# A nanobody against a PqqD family protein

An aspartate on a helix, with a tryptophan one turn away, places a negative charge among the hydrophobic side chains of this binding site. The target was a PqqD family protein from Bacteroidales, and the binder was a nanobody. All structures and outcomes here were computed predictions, and binding was never measured.

Target sequence: MKIKEGYKIRNIAGEHVIVSIGTLNVNLTKVVSLNPSSVWLWEQLSGTEFDAGRVADLLTEHYEVERPTALADAETWIAQLRKAELIEE

Starting nanobody: EVQLVESGGGLVQPGGSLRLSCAASGFTFSSYAMSWVRQAPGKGLEWVATIFAILSVTDYVDSVKGRFTISRDNAKKSLYLQMNSLRAEDTAVYYCARLGYSGREIDYRGQGTLVTVSS

The predicted pose of the binder on its target:
């Protein structure tokens, strides 16, 4: 899977939100608030092909977390991006 | 030893708000997904919300979406539940829970804090 092209992260009122390039608002109520780890992860994955296993590997390399916990984190994060229509299969 | 200590429960009128807190100790808080679960009088445990360890993604039972907000502060080793627009059916003992390695089962929970929503 890939993150769809044409989206950027913006800091709006102290929150990191995903917006479309070219000025149309994506429905921001569908976008999860991104913590610093999620912003970092988005930047690592943009322009690449990945799966939940790749996300879990990145998390275990950079954070103190066991792989099954990282995988649960990764799967939920991907599901939320999918629901917001930010994932290209 | 793992300890989870809830606070912030009390009596509140319908439409009111409460904020629950959970102080965690005895483990690396930032490495675990955390949940709130509740038990209404005479009923089993109901999952309320989860916040995941690293990416802080959240998920909620449908009955509380838009009203409850789960959050965590890893520096303070604390878990929170902001409860707005409270209803009588929210009356329950609320438990702070740590999820195990699989992220699916509770491996530790506290003794709970009582929330009563009544006129």
């Amino acid at each position: 899977m890939k993150i769809k092209e044409g989206y950027k992260i913006r800091n709006i009122a102290g929150e990191h939100v995903i917006v479309s390039i070219g000025t149309l608002n994506v429905n921001l109520t569908k976008v999860v608030s991104l913590n610093p780890s999620s912003v970092w992860l988005w930047e690592q994955l943009s322009g690449t092909e990945f799966d939940a296993g790749r996300v879990a590997d990145l998390l275990t390399e950079h954070y103190e977390v066991e792989r099954p916990t990282a995988l649960a984190d990764a799967e939920t994060w991907i599901a939320q991006l999918r629901k917001a229509e930010l994932i290209e299969e | 030893e793992v300890q989870l200590v809830e606070s912030g429960g009390g009596l509140v009128q319908p439409g009111g708000s409460l904020r629950l807190s959970c102080a965690a100790s005895g483990f690396t808080f930032s490495s675990y997904a955390m949940s709130w679960v509740r038990q209404a009088p005479g009923k089993g445990l109901e999952w309320v919300a989860t916040i995941f360890a690293i990416l802080s993604v959240t998920d909620y039972v449908d009955s509380v979406k838009g009203r409850f907000t789960i959050s965590r502060d890893n520096a303070k080793k604390s878990l929170y539940l902001q409860m707005n627009s409270l209803r009588a059916e929210d009356t329950a003992v609320y438990y702070c829970a740590r999820l195990g390695y699989s992220g699916r089962e509770i491996d530790y929970r506290g003794q709970g804090t009582l929330v009563t929503v009544s006129s």

Numbering is sequential along each chain and follows no antibody scheme. In the starting model, the binder's CDR2 loop lay against target Asp73, Trp77 and their neighbours, while CDR1 reached target Glu64 and CDR3 met target Thr69. Each variant was made from the baseline, the best design up to that point, and compared with it.

## 1. Ile54 to Val

Mutating Ile54 to Val in CDR2 had a strongly negative predicted effect. The isoleucine had rested against target Tyr63 and Val65, its backbone hydrogen bonding to target Asn35, Ser37 and Asp73. Valine is one carbon smaller, but the variant could not be placed reliably, so the cause remained unclear.

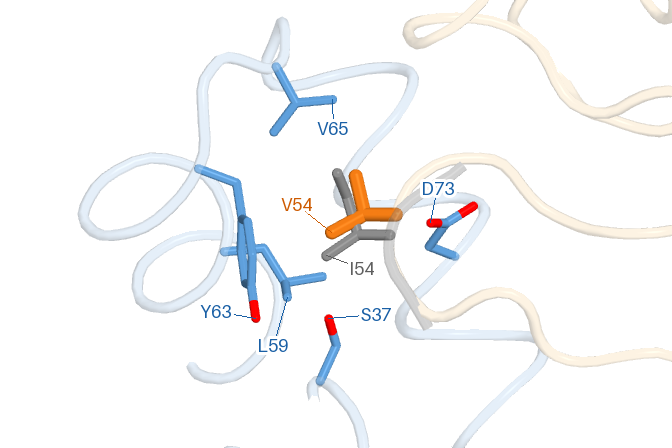
Ile54 to Val, with the old side chain gray, the new one orange, and target residues including Tyr63, Val65 and Asp73 blue. These views use one predicted model apiece and draw its polar contacts as dashes; the text follows the consensus of the predictions, so the two can differ.

## 2. Thr28 to Gln and Ser56 to Gly

With Thr28 to Gln in CDR1 and Ser56 to Gly in CDR2, the variant ranked higher and became the baseline. Threonine had only grazed target Glu64, whereas the longer glutamine packed against it and formed a hydrogen bond. Glycine gave up serine's hydrogen bond and packing with target Asn35, which now bonded to the backbone of binder Leu55.

Binder Ile54 gained packing against target Asp73 as binder Phe52 lost it. Binder Leu55 also lost packing with target Ser38, and binder Thr58 its backbone bond to target Gln80. Glycine may have let the loop settle differently, but neither mutation was tested alone.

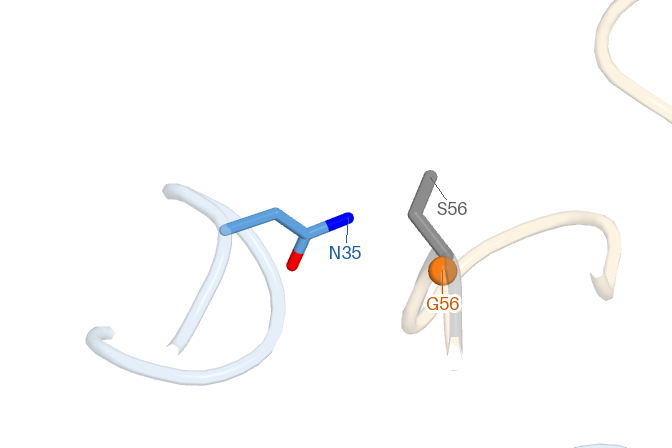
Ser56 to Gly beside target Asn35.

## 3. Phe52 to Ser and Leu55 to Gly

Combining Phe52 to Ser with Leu55 to Gly in CDR2 left the variant far behind in the prediction. Phenylalanine had touched target Thr76, and leucine had nestled among target Ser37, Leu41, Leu59, Asp73 and Trp77. No dependable complex emerged, plausibly because so much hydrophobic surface was removed, though the two effects could not be separated.

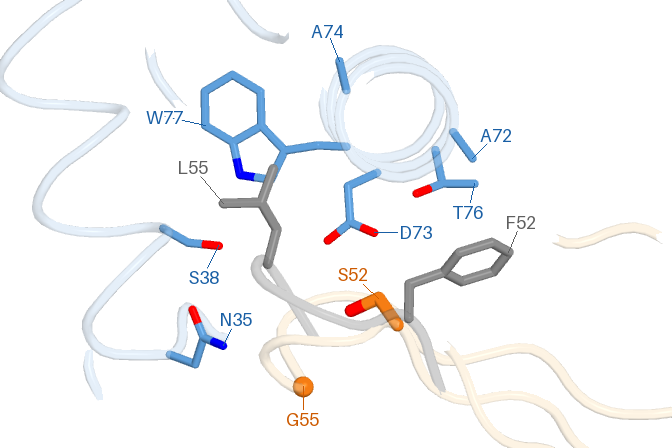
Phe52 to Ser and Leu55 to Gly, overlaid on the earlier pose near target Asp73, Thr76 and Trp77.

## 4. Ala53 to Tyr

The CDR2 mutation Ala53 to Tyr underperformed in silico. The ring lay against target Thr69, Ala72 and Asp73, but alanine's backbone hydrogen bond to that aspartate disappeared. Binder Ser31 lost its bond to target Glu64, and binder Ile54 its bond to target Ser37 and packing with Asp73, suggesting that the ring displaced the loops.

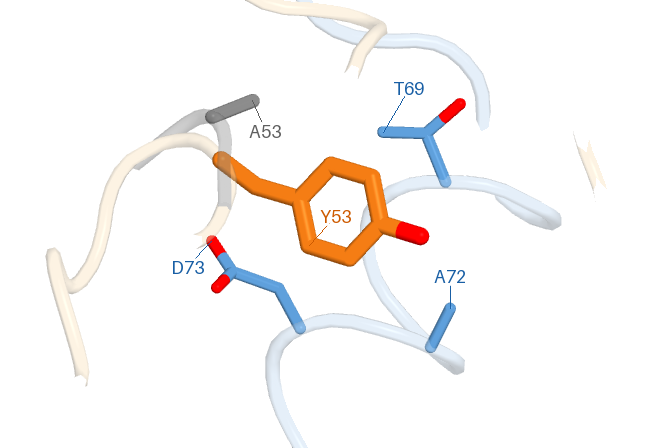
Ala53 to Tyr with target Thr69, Ala72 and Asp73.

## 5. Ile54 to Phe

Changing Ile54 to Phe made the design rank far lower, with no trustworthy placement on the target. A rigid aromatic ring may not have fitted where the branched isoleucine met target Tyr63, Val65 and Asp73.

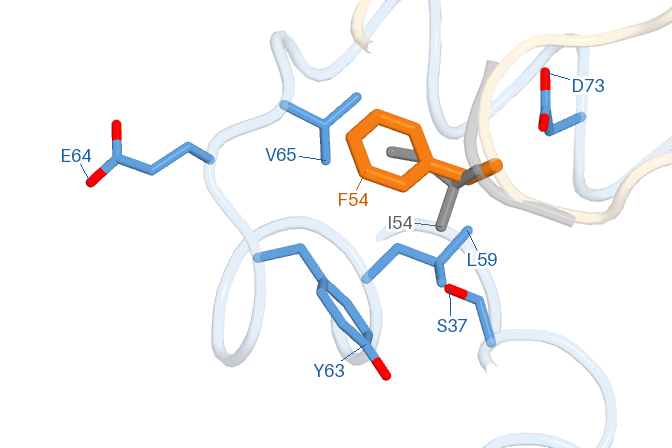
Ile54 to Phe among target Leu59, Tyr63, Val65 and Asp73.

## 6. Tyr101 to Pro

Tyr101 to Pro, in CDR3, came out ahead in the prediction and was carried forward. Packing shifted from target Glu66 to target Pro68, while the backbone hydrogen bonds to target Thr69 persisted. Proline restricts its own backbone and may have steadied a shape suited to those bonds.

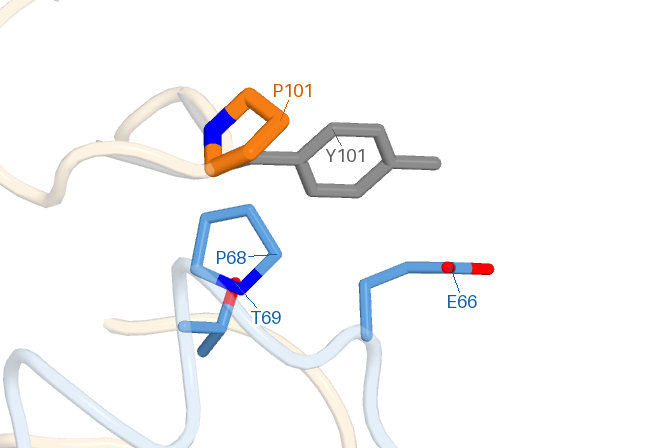
Tyr101 to Pro beside target Glu66, Pro68 and Thr69.

## 7. Ala53 to Arg

The Ala53 to Arg variant was expected to be a much weaker binder. Alanine had sat close enough to target Asp73 for a backbone hydrogen bond. Arginine can pair with aspartate, yet it gave no credible binding arrangement, perhaps because its long side chain lacked room.

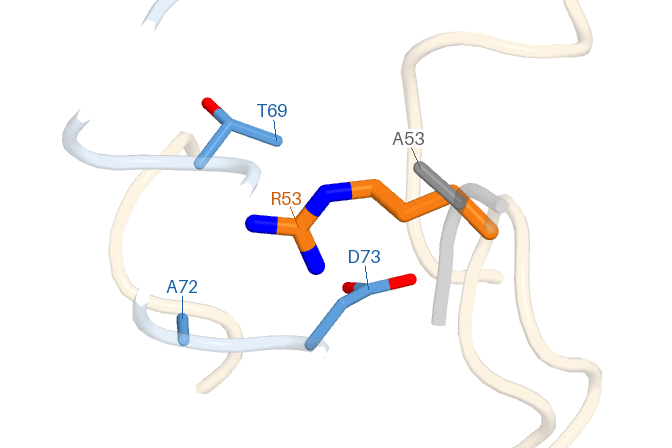
Ala53 to Arg near target Thr69, Ala72 and Asp73.

## 8. Gly56 to Lys

For Gly56 to Lys, the predicted effect was large and negative. Glycine had only brushed target Asn35 and Asp73, and the lysine variant's position was too uncertain to interpret. Since serine had also been accommodated here, lysine's length or charge was a plausible cause.

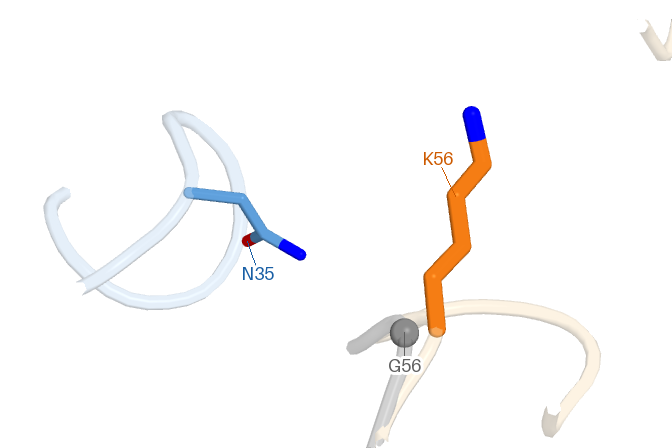
Gly56 to Lys next to target Asn35.

## 9. Phe52 to His

Phe52 to His outperformed the baseline in silico and was kept. The smaller, more polar ring retained contact with target Thr76 but left target Ala72, while binder Val57 picked up packing against target Gln80. These modest shifts did not clearly explain the gain.

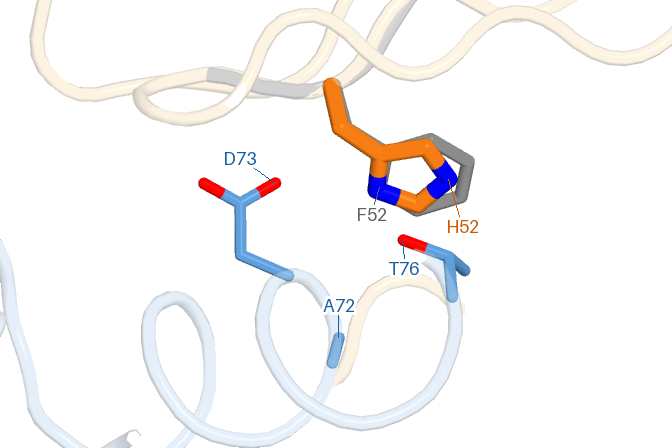
Phe52 to His with target Ala72, Asp73 and Thr76.

## 10. Ile54 to Val

On the updated baseline, Ile54 to Val ranked about level and was not adopted. Valine preserved isoleucine's backbone bonds and its packing against target Tyr63 and Val65, although binder Ala53 lost its bond to target Asp73. The contrast with variant 1 suggested that tolerance for the shorter side chain depended on the rest of the binder.

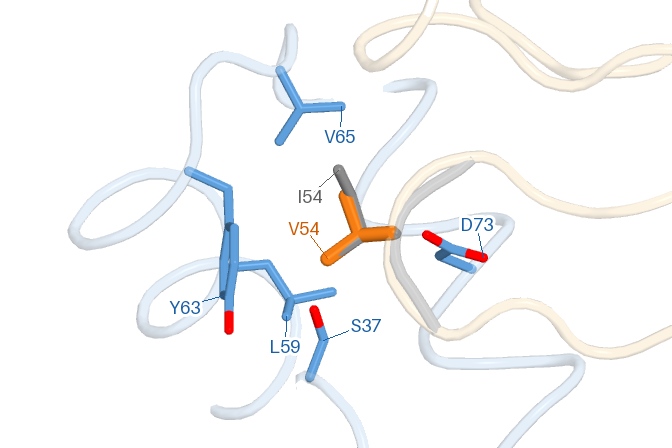
Ile54 to Val among target Ser37, Tyr63, Val65 and Asp73.

## 11. Gln28 to His and Leu55 to Arg

Together, Gln28 to His and Leu55 to Arg ranked far lower. In this baseline the glutamine made only glancing contact with target Glu64, whereas the leucine occupied the pocket formed by target Leu41, Leu59 and Trp77. That made arginine the likelier cause, but the pair yielded no reliable structure to examine.

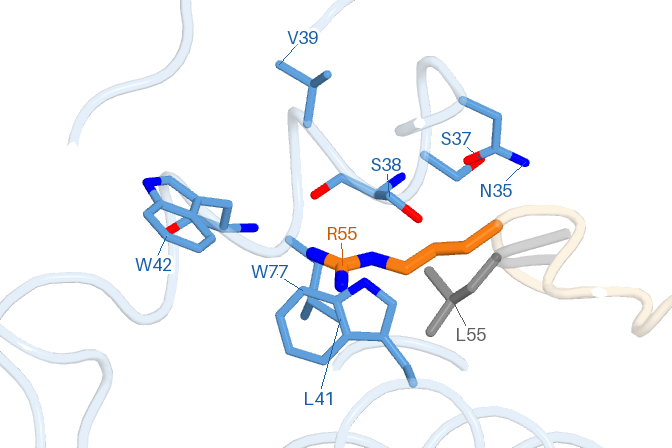
Leu55 to Arg, overlaid on the earlier pose near target Ser38, Leu41, Trp42 and Trp77.

## 12. Leu55 to Arg

Alone, Leu55 to Arg came out far behind in the prediction, again without a convincing complex. This mutation was therefore sufficient for a large loss. Burying a charge among target Leu41, Leu59 and Trp77 was probably too costly, even with target Asp73 nearby.

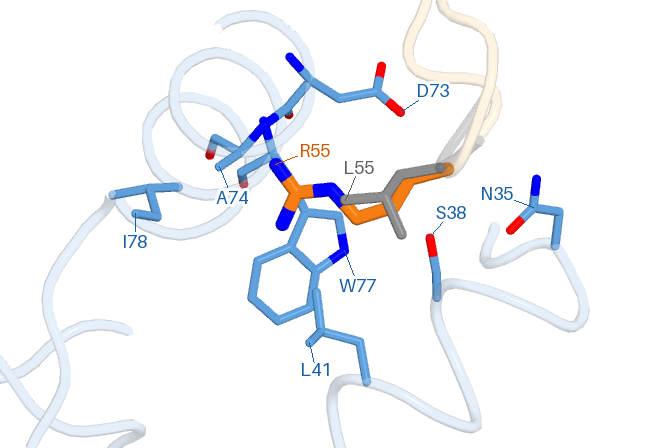
Leu55 to Arg, superimposed on the earlier pose with target Leu41, Asp73 and Trp77.

## 13. Ile54 to His

Ile54 to His underperformed by a wide margin in silico. Isoleucine's packing against target Tyr63 and Val65 gave way to an unresolved interface. Like phenylalanine, histidine put a flat ring where a branched aliphatic shape seemed to fit better.

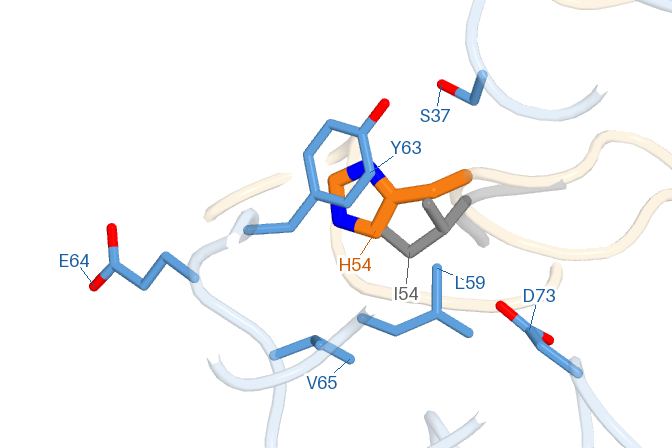
Ile54 to His among target Leu59, Tyr63, Val65 and Asp73.

## 14. His52 to Tyr

The predicted effect of His52 to Tyr was roughly neutral, so histidine stayed. Tyrosine kept the contact with target Thr76 and also reached target Ala72, but the added packing brought no evident advantage.

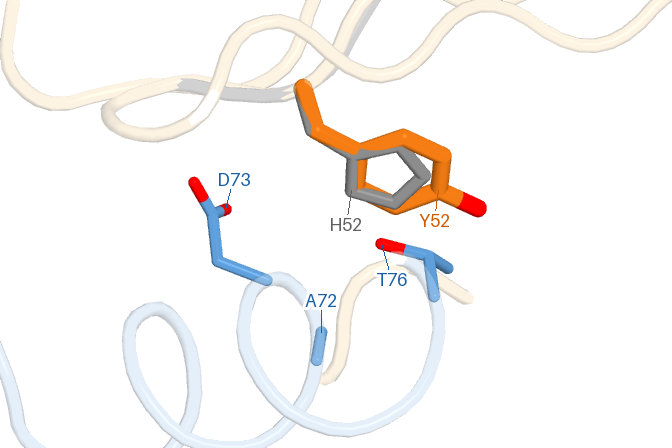
His52 to Tyr beside target Ala72, Asp73 and Thr76.

## 15. Pro101 to Ala

Pro101 to Ala came out about even in the prediction, and proline was retained. Alanine lost the packing with target Pro68 but kept the backbone bonds to target Thr69. The gain in variant 6 may thus have owed more to removing tyrosine than to proline's rigidity or packing.

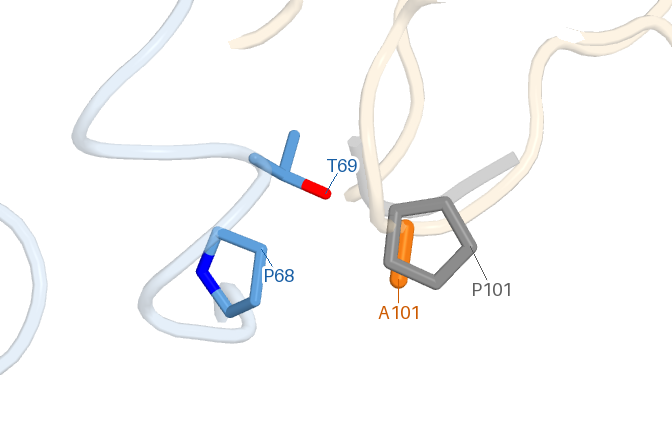
Pro101 to Ala with target Pro68 and Thr69.

## 16. Ala53 to Ser

With Ala53 to Ser, the design ranked far lower. Serine only skimmed target Thr69 and Asp73, the backbone bond to that aspartate vanished, and binder Pro101 lost its packing with target Pro68. Size alone could not explain this position, since tyrosine had cost less on an earlier baseline. The hydroxyl may have lacked a suitable partner.

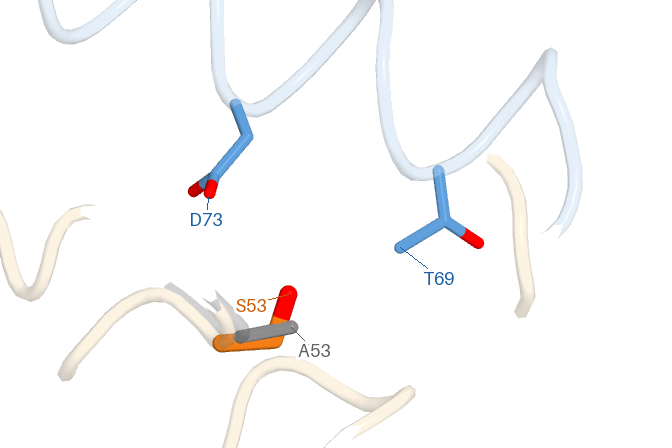
Ala53 to Ser near target Thr69 and Asp73.

## The resulting design and what the target wants

The best design was variant 9, carrying Thr28 to Gln, Phe52 to His, Ser56 to Gly and Tyr101 to Pro. It ranked far higher than the start, and its interface was predicted with confidence.

Final nanobody: EVQLVESGGGLVQPGGSLRLSCAASGFQFSSYAMSWVRQAPGKGLEWVATIHAILGVTDYVDSVKGRFTISRDNAKKSLYLQMNSLRAEDTAVYYCARLGPSGREIDYRGQGTLVTVSS

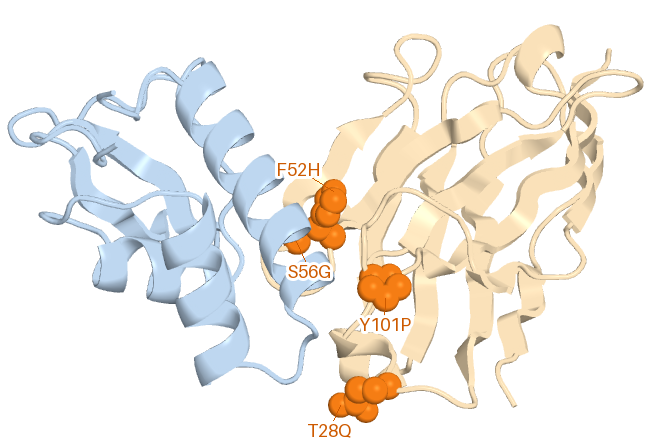
The whole final complex, with the target pale blue, the binder pale orange and side chains that differ from the start as orange spheres.

The predictions favored an interface carried by binder positions 53 to 55, whose backbone hydrogen bonded to target Asp73, Asn35, Ser37 and Ser38. They preferred alanine at 53, isoleucine at 54 against target Tyr63 and Val65, and leucine at 55 among target Leu41, Leu59 and Trp77. Valine at 54 was tolerated only in the later background.

Around this core, they favored histidine or tyrosine at binder position 52 against target Thr76, and compact proline or alanine at 101, with its backbone bonded to target Thr69. Glutamine at 28 and glycine at 56 were supported as a pair. Binder Ser31, bonded to target Glu64, and binder Val57, against target Thr76, Trp77 and Gln80, were never varied.

The changes to avoid, by these predictions, were serine, tyrosine or arginine at binder position 53, aromatic rings at 54, and long, positively charged side chains at 55 or 56.